# Editing a minibinder against an orchid Bet v I/Major latex protein domain

The surface that the binder covered was made of two proline-containing loops, a little strand and one face of a helix, with hydrophobic side chains lying among charged ones. It belonged to a Bet v I/Major latex protein domain-containing protein from Orchidaceae.

Target sequence: MASKIEFQVQADQVNIEVLWKALTKDKFEVARKAAPDLFAEWQVLESEGNGGNIGLGSLLYFRFGPVAPNVEPFKERVVELDEGNHLVKFQGIEGGFMKQGFTYYVLSFKLDHIGEGNTKINATFTYDLEKDFDGTQILEEFTKIVKYYLNSAVSFLQQKNNV

Starting minibinder, 85 residues: SMKEIYENVEDMSLDDLKQVGFRLFMMILDGDNEEINLGISVARSAVSVAEKMKAGETDEKTIKEIDELISLLKSLIKTMEEQAQ

Backbone model:
């Protein structure tokens, strides 16, 4: 039975479709602008017919910057991209946590419109660990990094509207 | 502890300084304001040490890593100063 961590980020005055695109298709472009210290490098390795863009089945490569030292680069696949329900899932394929005692993980974002121009991000990190591996510190640190990323993206989109 | 880091920062390697940057980043994300002024002092000392390392360095990859660390530390100082207000 897989374990999970859930949390929410409020995106006041950010339209759901704008936020959706920012967290899916434009993930790395937005991250580069909103949180430039987050990714030292990134690439879409396989676009699965998406013309080099992020879409369902895309294979993503990234390495965190100094905010996450000594972590091997990650490869993740977009295993779900539901445009109608605003649900995206990124599954770890190799590297990153898969080299640090994780046997499985999926990071999921589900966006909900909550009225008056506001959006809510429901984030879920689903994982399995190797027997006897204590992932507590890694999970706490990663959760903080994901919260930082999401809040930075939201703040960036809010500031873009105020120009 | 942040006090122990402060007392030892002048002797730290590049890898140690990267871990200091990480610890400061986690402190900011936790909203831990009890040591924030000491954290600012640590970050400033870490920048000074990193700048000295850079001046003595000839390897381009290492110089880039030091520059990335200095950039992070300066960003953290700005953030911590804003939180201390």
């Amino acid at each position: 039975m897989a374990s999970k961590i859930e949390f929410q980020v409020q995106a006041d005055q950010v339209n759901i479709e704008v936020l959706w695109k920012a967290l899916t298709k434009d993930k790395f472009e937005v991250a580069r602008k909103a949180a430039p210290d987050l990714f030292a490098e990134w690439q879409v390795l396989e676009s699965e017919g998406n013309g080099g863009n992020i879409g369902l089945g895309s294979l993503l490569y990234f390495r965190f910057g100094p905010v996450a030292p000594n972590v091997e680069p990650f490869k993740e696949r977009v295993v779900e991209l539901d445009e109608g329900n605003h649900l995206v899932k990124f599954q770890g394929i190799e590297g990153g946590f898969m080299k640090q005692g994780f046997t499985y993980y999926v990071l999921s974002f589900k966006l909900d419109h909550i009225g008056e121009g506001n959006t809510k991000i429901n984030a879920t990190f689903t994982y399995d660990l190797e027997k006897d591996f204590d992932g507590t510190q890694i999970l706490e640190e990663f959760t903080k990094i994901v919260k930082y990323y999401l809040n930075s993206a939201v703040s960036f989109l809010q500031q873009k509207n105020n120009v | 502890s942040m006090k122990e880091i402060y007392e030892n920062v002048e002797d730290m390697s590049l890898d140690d300084l990267k871990q200091v940057g990480f610890r400061l980043f986690m402190m900011i994300l936790d909203g831990d304001n009890e040591e924030i002024n000491l954290g600012i002092s640590v970050a400033r000392s870490a920048v000074s040490v990193a700048e000295k390392m850079k001046a003595g360095e000839t390897d381009e990859k290492t110089i880039k890593e030091i520059d990335e660390l200095i950039s992070l530390l300066k960003s953290l100082i700005k953030t911590m100063e804003e939180q201390a207000q």

On the target, P36 and D37 lay in one loop, P66, V67, P69 and N70 in the other, and A40 in a strand. The helix supplied E141, K144, I145 and Y148. All structures, and all verdicts on whether an edit helped, harmed or spared binding, were computed rather than measured. Each design was built from and compared with the baseline, the best sequence up to that point.

## Design 1: K18Q

This edit replaced a lysine in binder helix 2 with neutral glutamine. The contacts of K18 were unknown, because the starting binder could not be placed reliably on the target. The design ranked lower and was dropped. Its placement was also uncertain, leaving no contacts to explain the result.

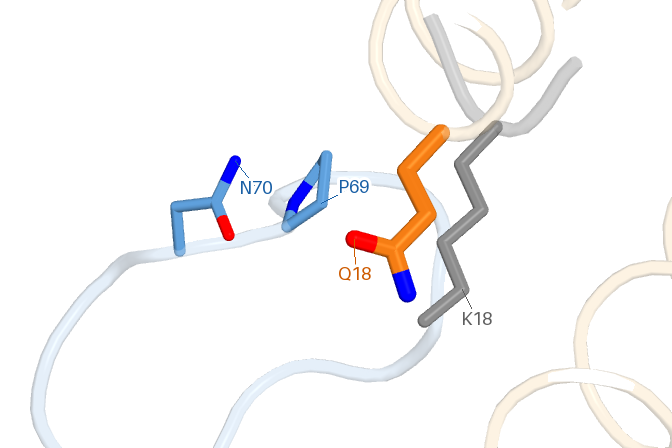
Binder edit K18Q, with the old side chain in gray, the new one in orange, and target residues P69 and N70 in blue. These views use one predicted model apiece and draw its polar contacts as dashes; a bond that most other predictions lack is treated as absent in the text.

## Design 2: F25H

Binder F25, also in helix 2 and without known partners, became the smaller, more polar histidine. The variant underperformed in silico and was set aside. No dependable binding mode emerged, though the position may prefer a nonpolar ring.

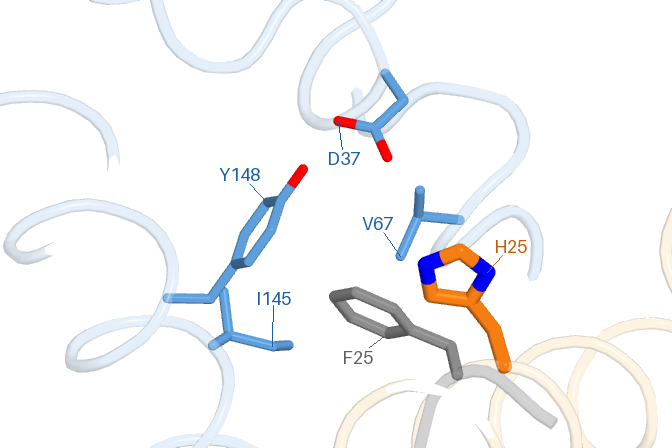
F25H with target residues D37, V67, I145 and Y148.

## Design 3: D30N/L72V

D30N removed a charge from binder helix 2, and L72V shortened a side chain in helix 4. Neither old residue had established contacts. The pair ranked worse and was discarded. The complex remained ill defined, and neither edit could be singled out.

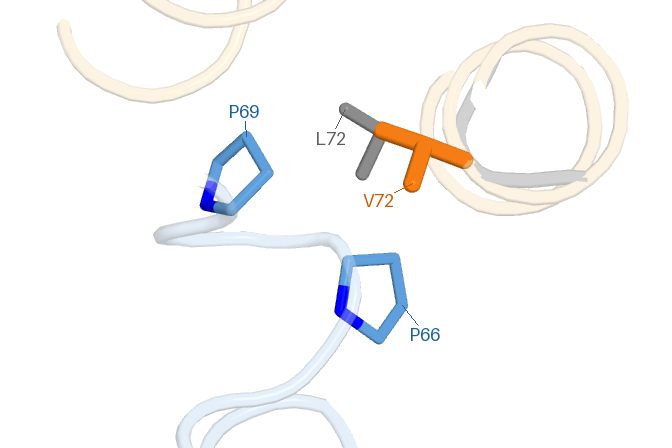
L72V with target residues P66 and P69, the old binder superimposed on the new pose.

## Design 4: F22L/F25E

Two phenylalanines of binder helix 2, their partners undetermined, became leucine and glutamate. This design ranked below the baseline, which stayed in place. Losing aromatic surface may have hurt, but there was no trustworthy geometry to confirm it.

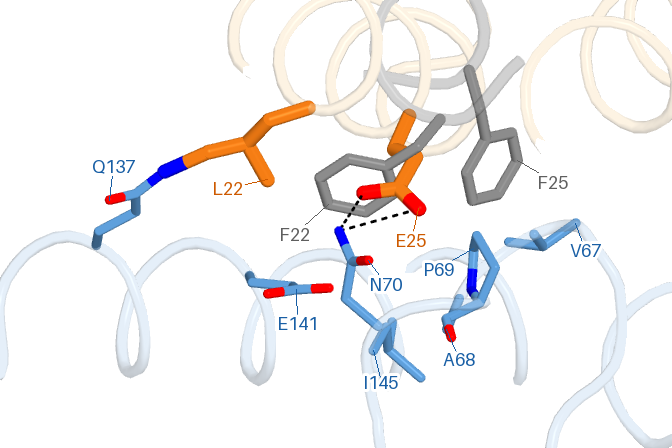
F22L/F25E with target residues including V67, P69, E141 and I145.

## Design 5: F25M/L29Q

Flexible methionine and polar glutamine replaced binder F25 and L29, whose contacts were likewise unresolved. The combination underperformed, so the starting sequence was retained. Its docking stayed uncertain, and reduced hydrophobicity on helix 2 was only a possible cause.

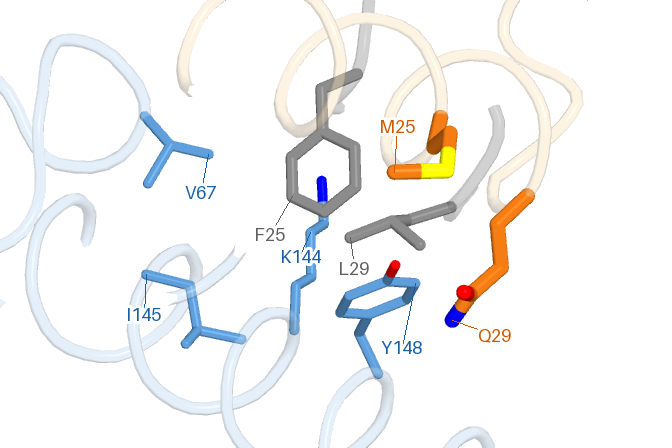
F25M/L29Q with target residues V67, K144, I145 and Y148.

## Design 6: L72F

In binder helix 4, L72, with no assignable partners, became phenylalanine. The design ranked higher and became the baseline. The binder now took a well-defined position, with F72 resting against target D37, P66 and V67. The larger, flat ring probably spanned the two target loops better than leucine could.

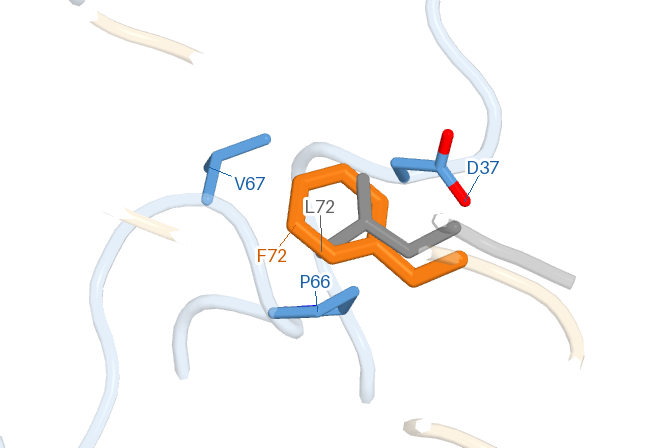
L72F with target residues D37, P66 and V67.

## Design 7: F25Y/D30N

These edits added a hydroxyl to binder F25, which lay against target V67 and Y148, and neutralized binder D30, which formed a salt bridge with target K144. The design ranked far worse and was rejected. It no longer had a reliable placement. Burying a hydroxyl, losing the charge pair, or both could have been responsible.

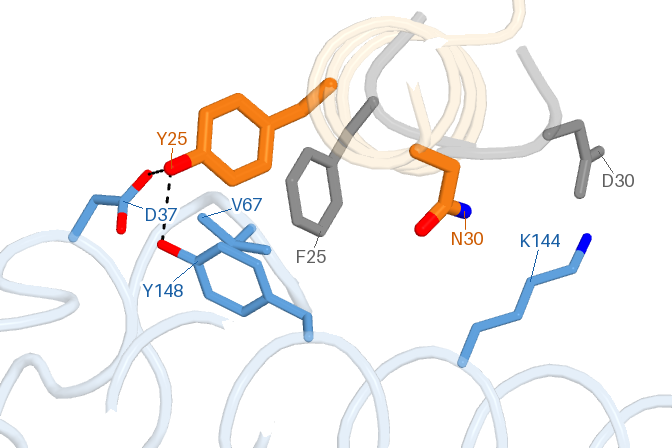
F25Y/D30N with target residues D37, V67, K144 and Y148.

## Design 8: D15M

Methionine replaced D15, a residue of binder helix 2 that only grazed target N70. The variant ranked lower and was not kept. M15 made fuller contact with N70, so added contact alone was no guide to the outcome. An oily side chain may have been a poor partner for that polar amide.

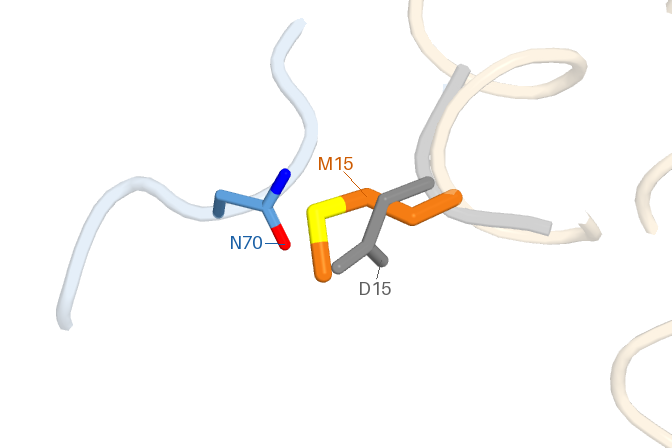
D15M with target residue N70.

## Design 9: K18M/F22A

Binder K18, which leaned on target P69, became methionine, while F22, nestled among target V67, A68, P69 and E141, became alanine. The design underperformed by a wide margin, leaving the baseline unchanged. The defined binding mode disappeared. Removing a ring that linked the target's loop and helix was the likelier cause, although K18M may have contributed.

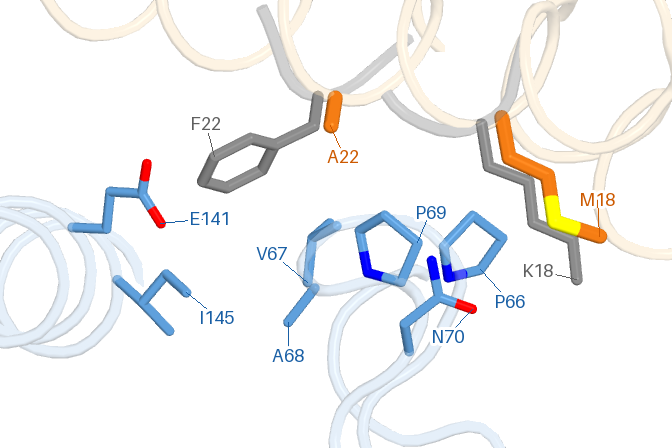
K18M/F22A with target residues including V67, A68, P69 and E141.

## Design 10: R23K

Lysine replaced R23 of binder helix 2, which made a salt bridge with target E141. The ranking was essentially unchanged, and R23 stayed. K23 kept the positive charge but had no persistent target contact, suggesting that this bridge contributed little.

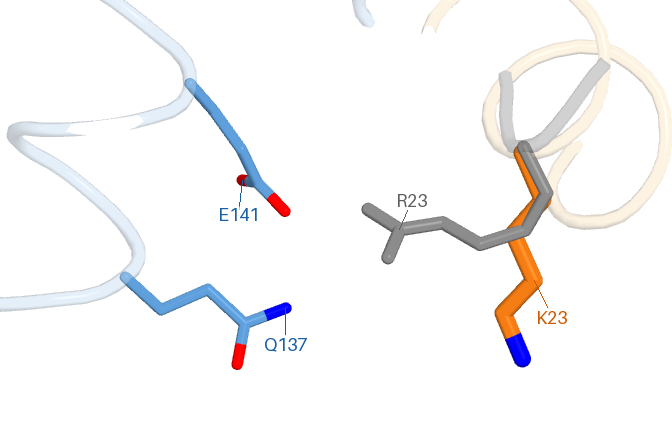
R23K with target residues Q137 and E141.

## Design 11: F25M/L29I

Methionine replaced binder F25, which touched target V67 and Y148, and isoleucine replaced L29, which touched target K144 and Y148. The pair ranked far lower and was abandoned. The binder could no longer be positioned with confidence. Both new residues were hydrophobic, so shape probably mattered: methionine lacks a flat ring, and β-branched isoleucine suits helices less well than leucine.

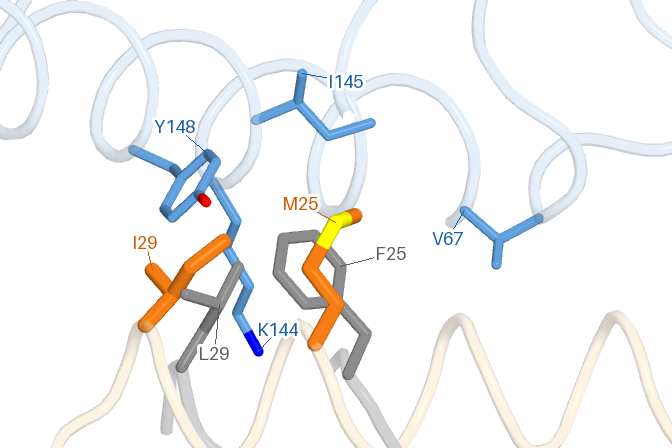
F25M/L29I with target residues V67, K144, I145 and Y148.

## Design 12: Q19M/F72L

Binder Q19, which brushed target P69 and N70, became methionine, and F72, seated on target D37, P66 and V67, reverted to leucine. The result ranked far worse, and the baseline stood. Placement became uncertain again. This agreed with the benefit of F72 in design 6, though an effect of Q19M could not be excluded.

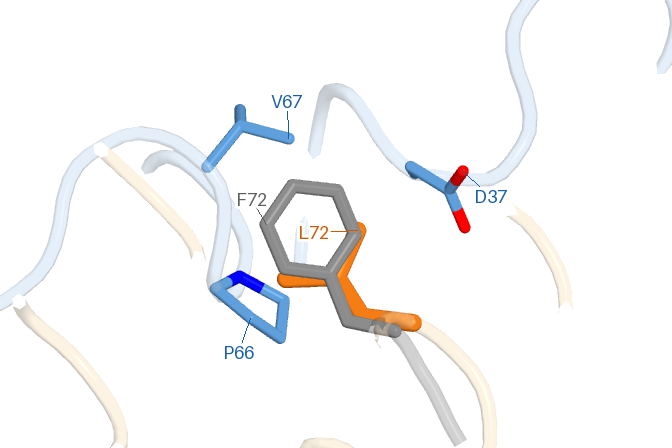
F72L with target residues D37, P66 and V67.

## Design 13: M26W

M26 of binder helix 2, in contact with target E141, became tryptophan. This single edit underperformed heavily in silico and was dropped. No credible complex remained. The bulky, rigid indole probably did not fit where methionine could bend along the target helix.

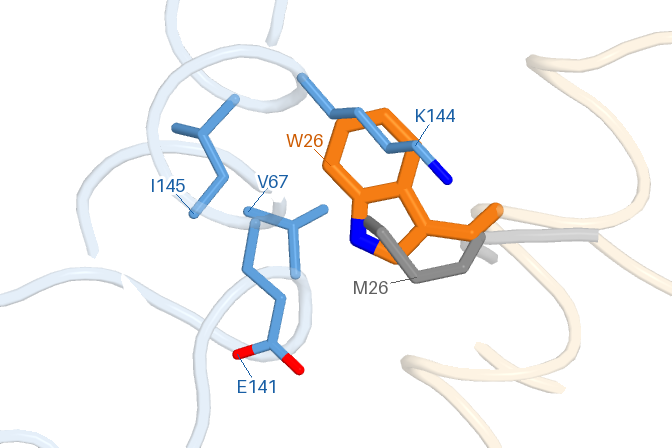
M26W with target residues V67, E141, K144 and I145.

## Design 14: E34S/S75R

E34, in a binder loop, became serine, and S75, in helix 4, became arginine. Neither old residue had a lasting contact with the target. The design far outperformed the baseline and replaced it.

R75 lay against target P36 and formed a salt bridge with D37, whereas S34 found no steady partner. Elsewhere, binder Q19 gained a hydrogen bond to target N70, and binder K18 lost contact with P69. Arginine's reach and charge plausibly explained the gain, but the two edits were not tested separately.

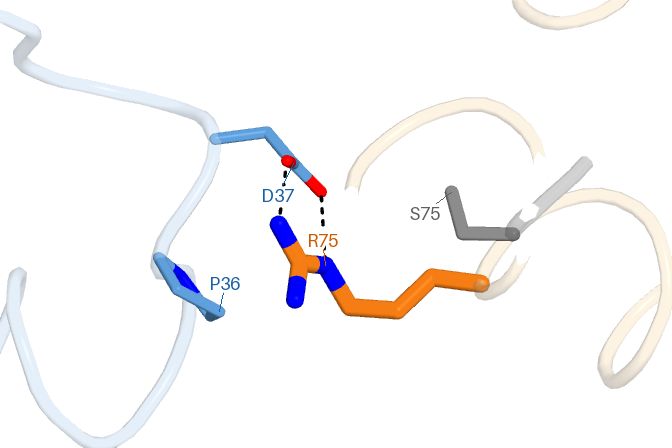
S75R with target residues P36 and D37.

## Design 15: E35N/A50L

Asparagine replaced E35 in the same binder loop, and leucine replaced A50 in helix 3. Neither position had touched the target consistently. The design ranked better, and both edits were kept. The new residues made no steady target contacts either, so the interface did not explain the improvement.

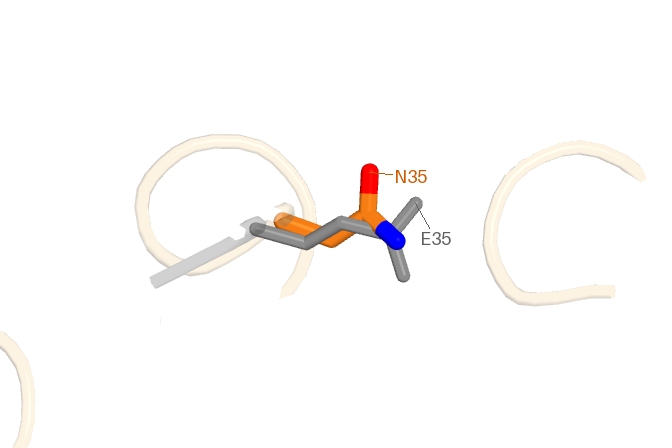
E35N, with no target residue near enough to be drawn.

## The resulting binder

The best design overall was design 15, carrying E34S/E35N/A50L/L72F/S75R. It ranked far higher than the start, and its interface was predicted with confidence.

Final sequence: SMKEIYENVEDMSLDDLKQVGFRLFMMILDGDNSNINLGISVARSAVSVLEKMKAGETDEKTIKEIDELISFLKRLIKTMEEQAQ

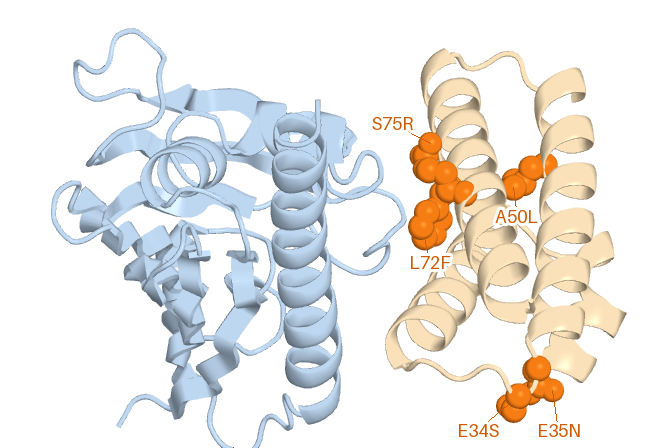
The whole final complex, with the target in pale blue, the binder in pale orange, and side chains that differ from the start as orange spheres.

## What this target wants from a binder

The predictions favored a hydrophobic stripe along binder helix 2. Phenylalanine at 22 met target V67, P69 and E141, and phenylalanine at 25 met V67 and Y148. Flexible M26 fitted against target E141 and I145, and L29 against K144 and Y148. Polar residues flanked the stripe, with binder Q19 hydrogen-bonded to target N70 and binder D30 paired with target K144. On helix 4, the predictions favored an aromatic ring at 72, set between target D37, P66 and V67, and probably a long, positive side chain at 75 to reach P36 and D37.

They disfavored a smaller aliphatic residue at binder position 72, tryptophan at 26, methionine at 15 and, in the starting sequence, glutamine at 18. Every design that replaced F22, F25, L29 or D30 also ranked lower, even with conservative substitutions, although of these only F25 was ever edited alone.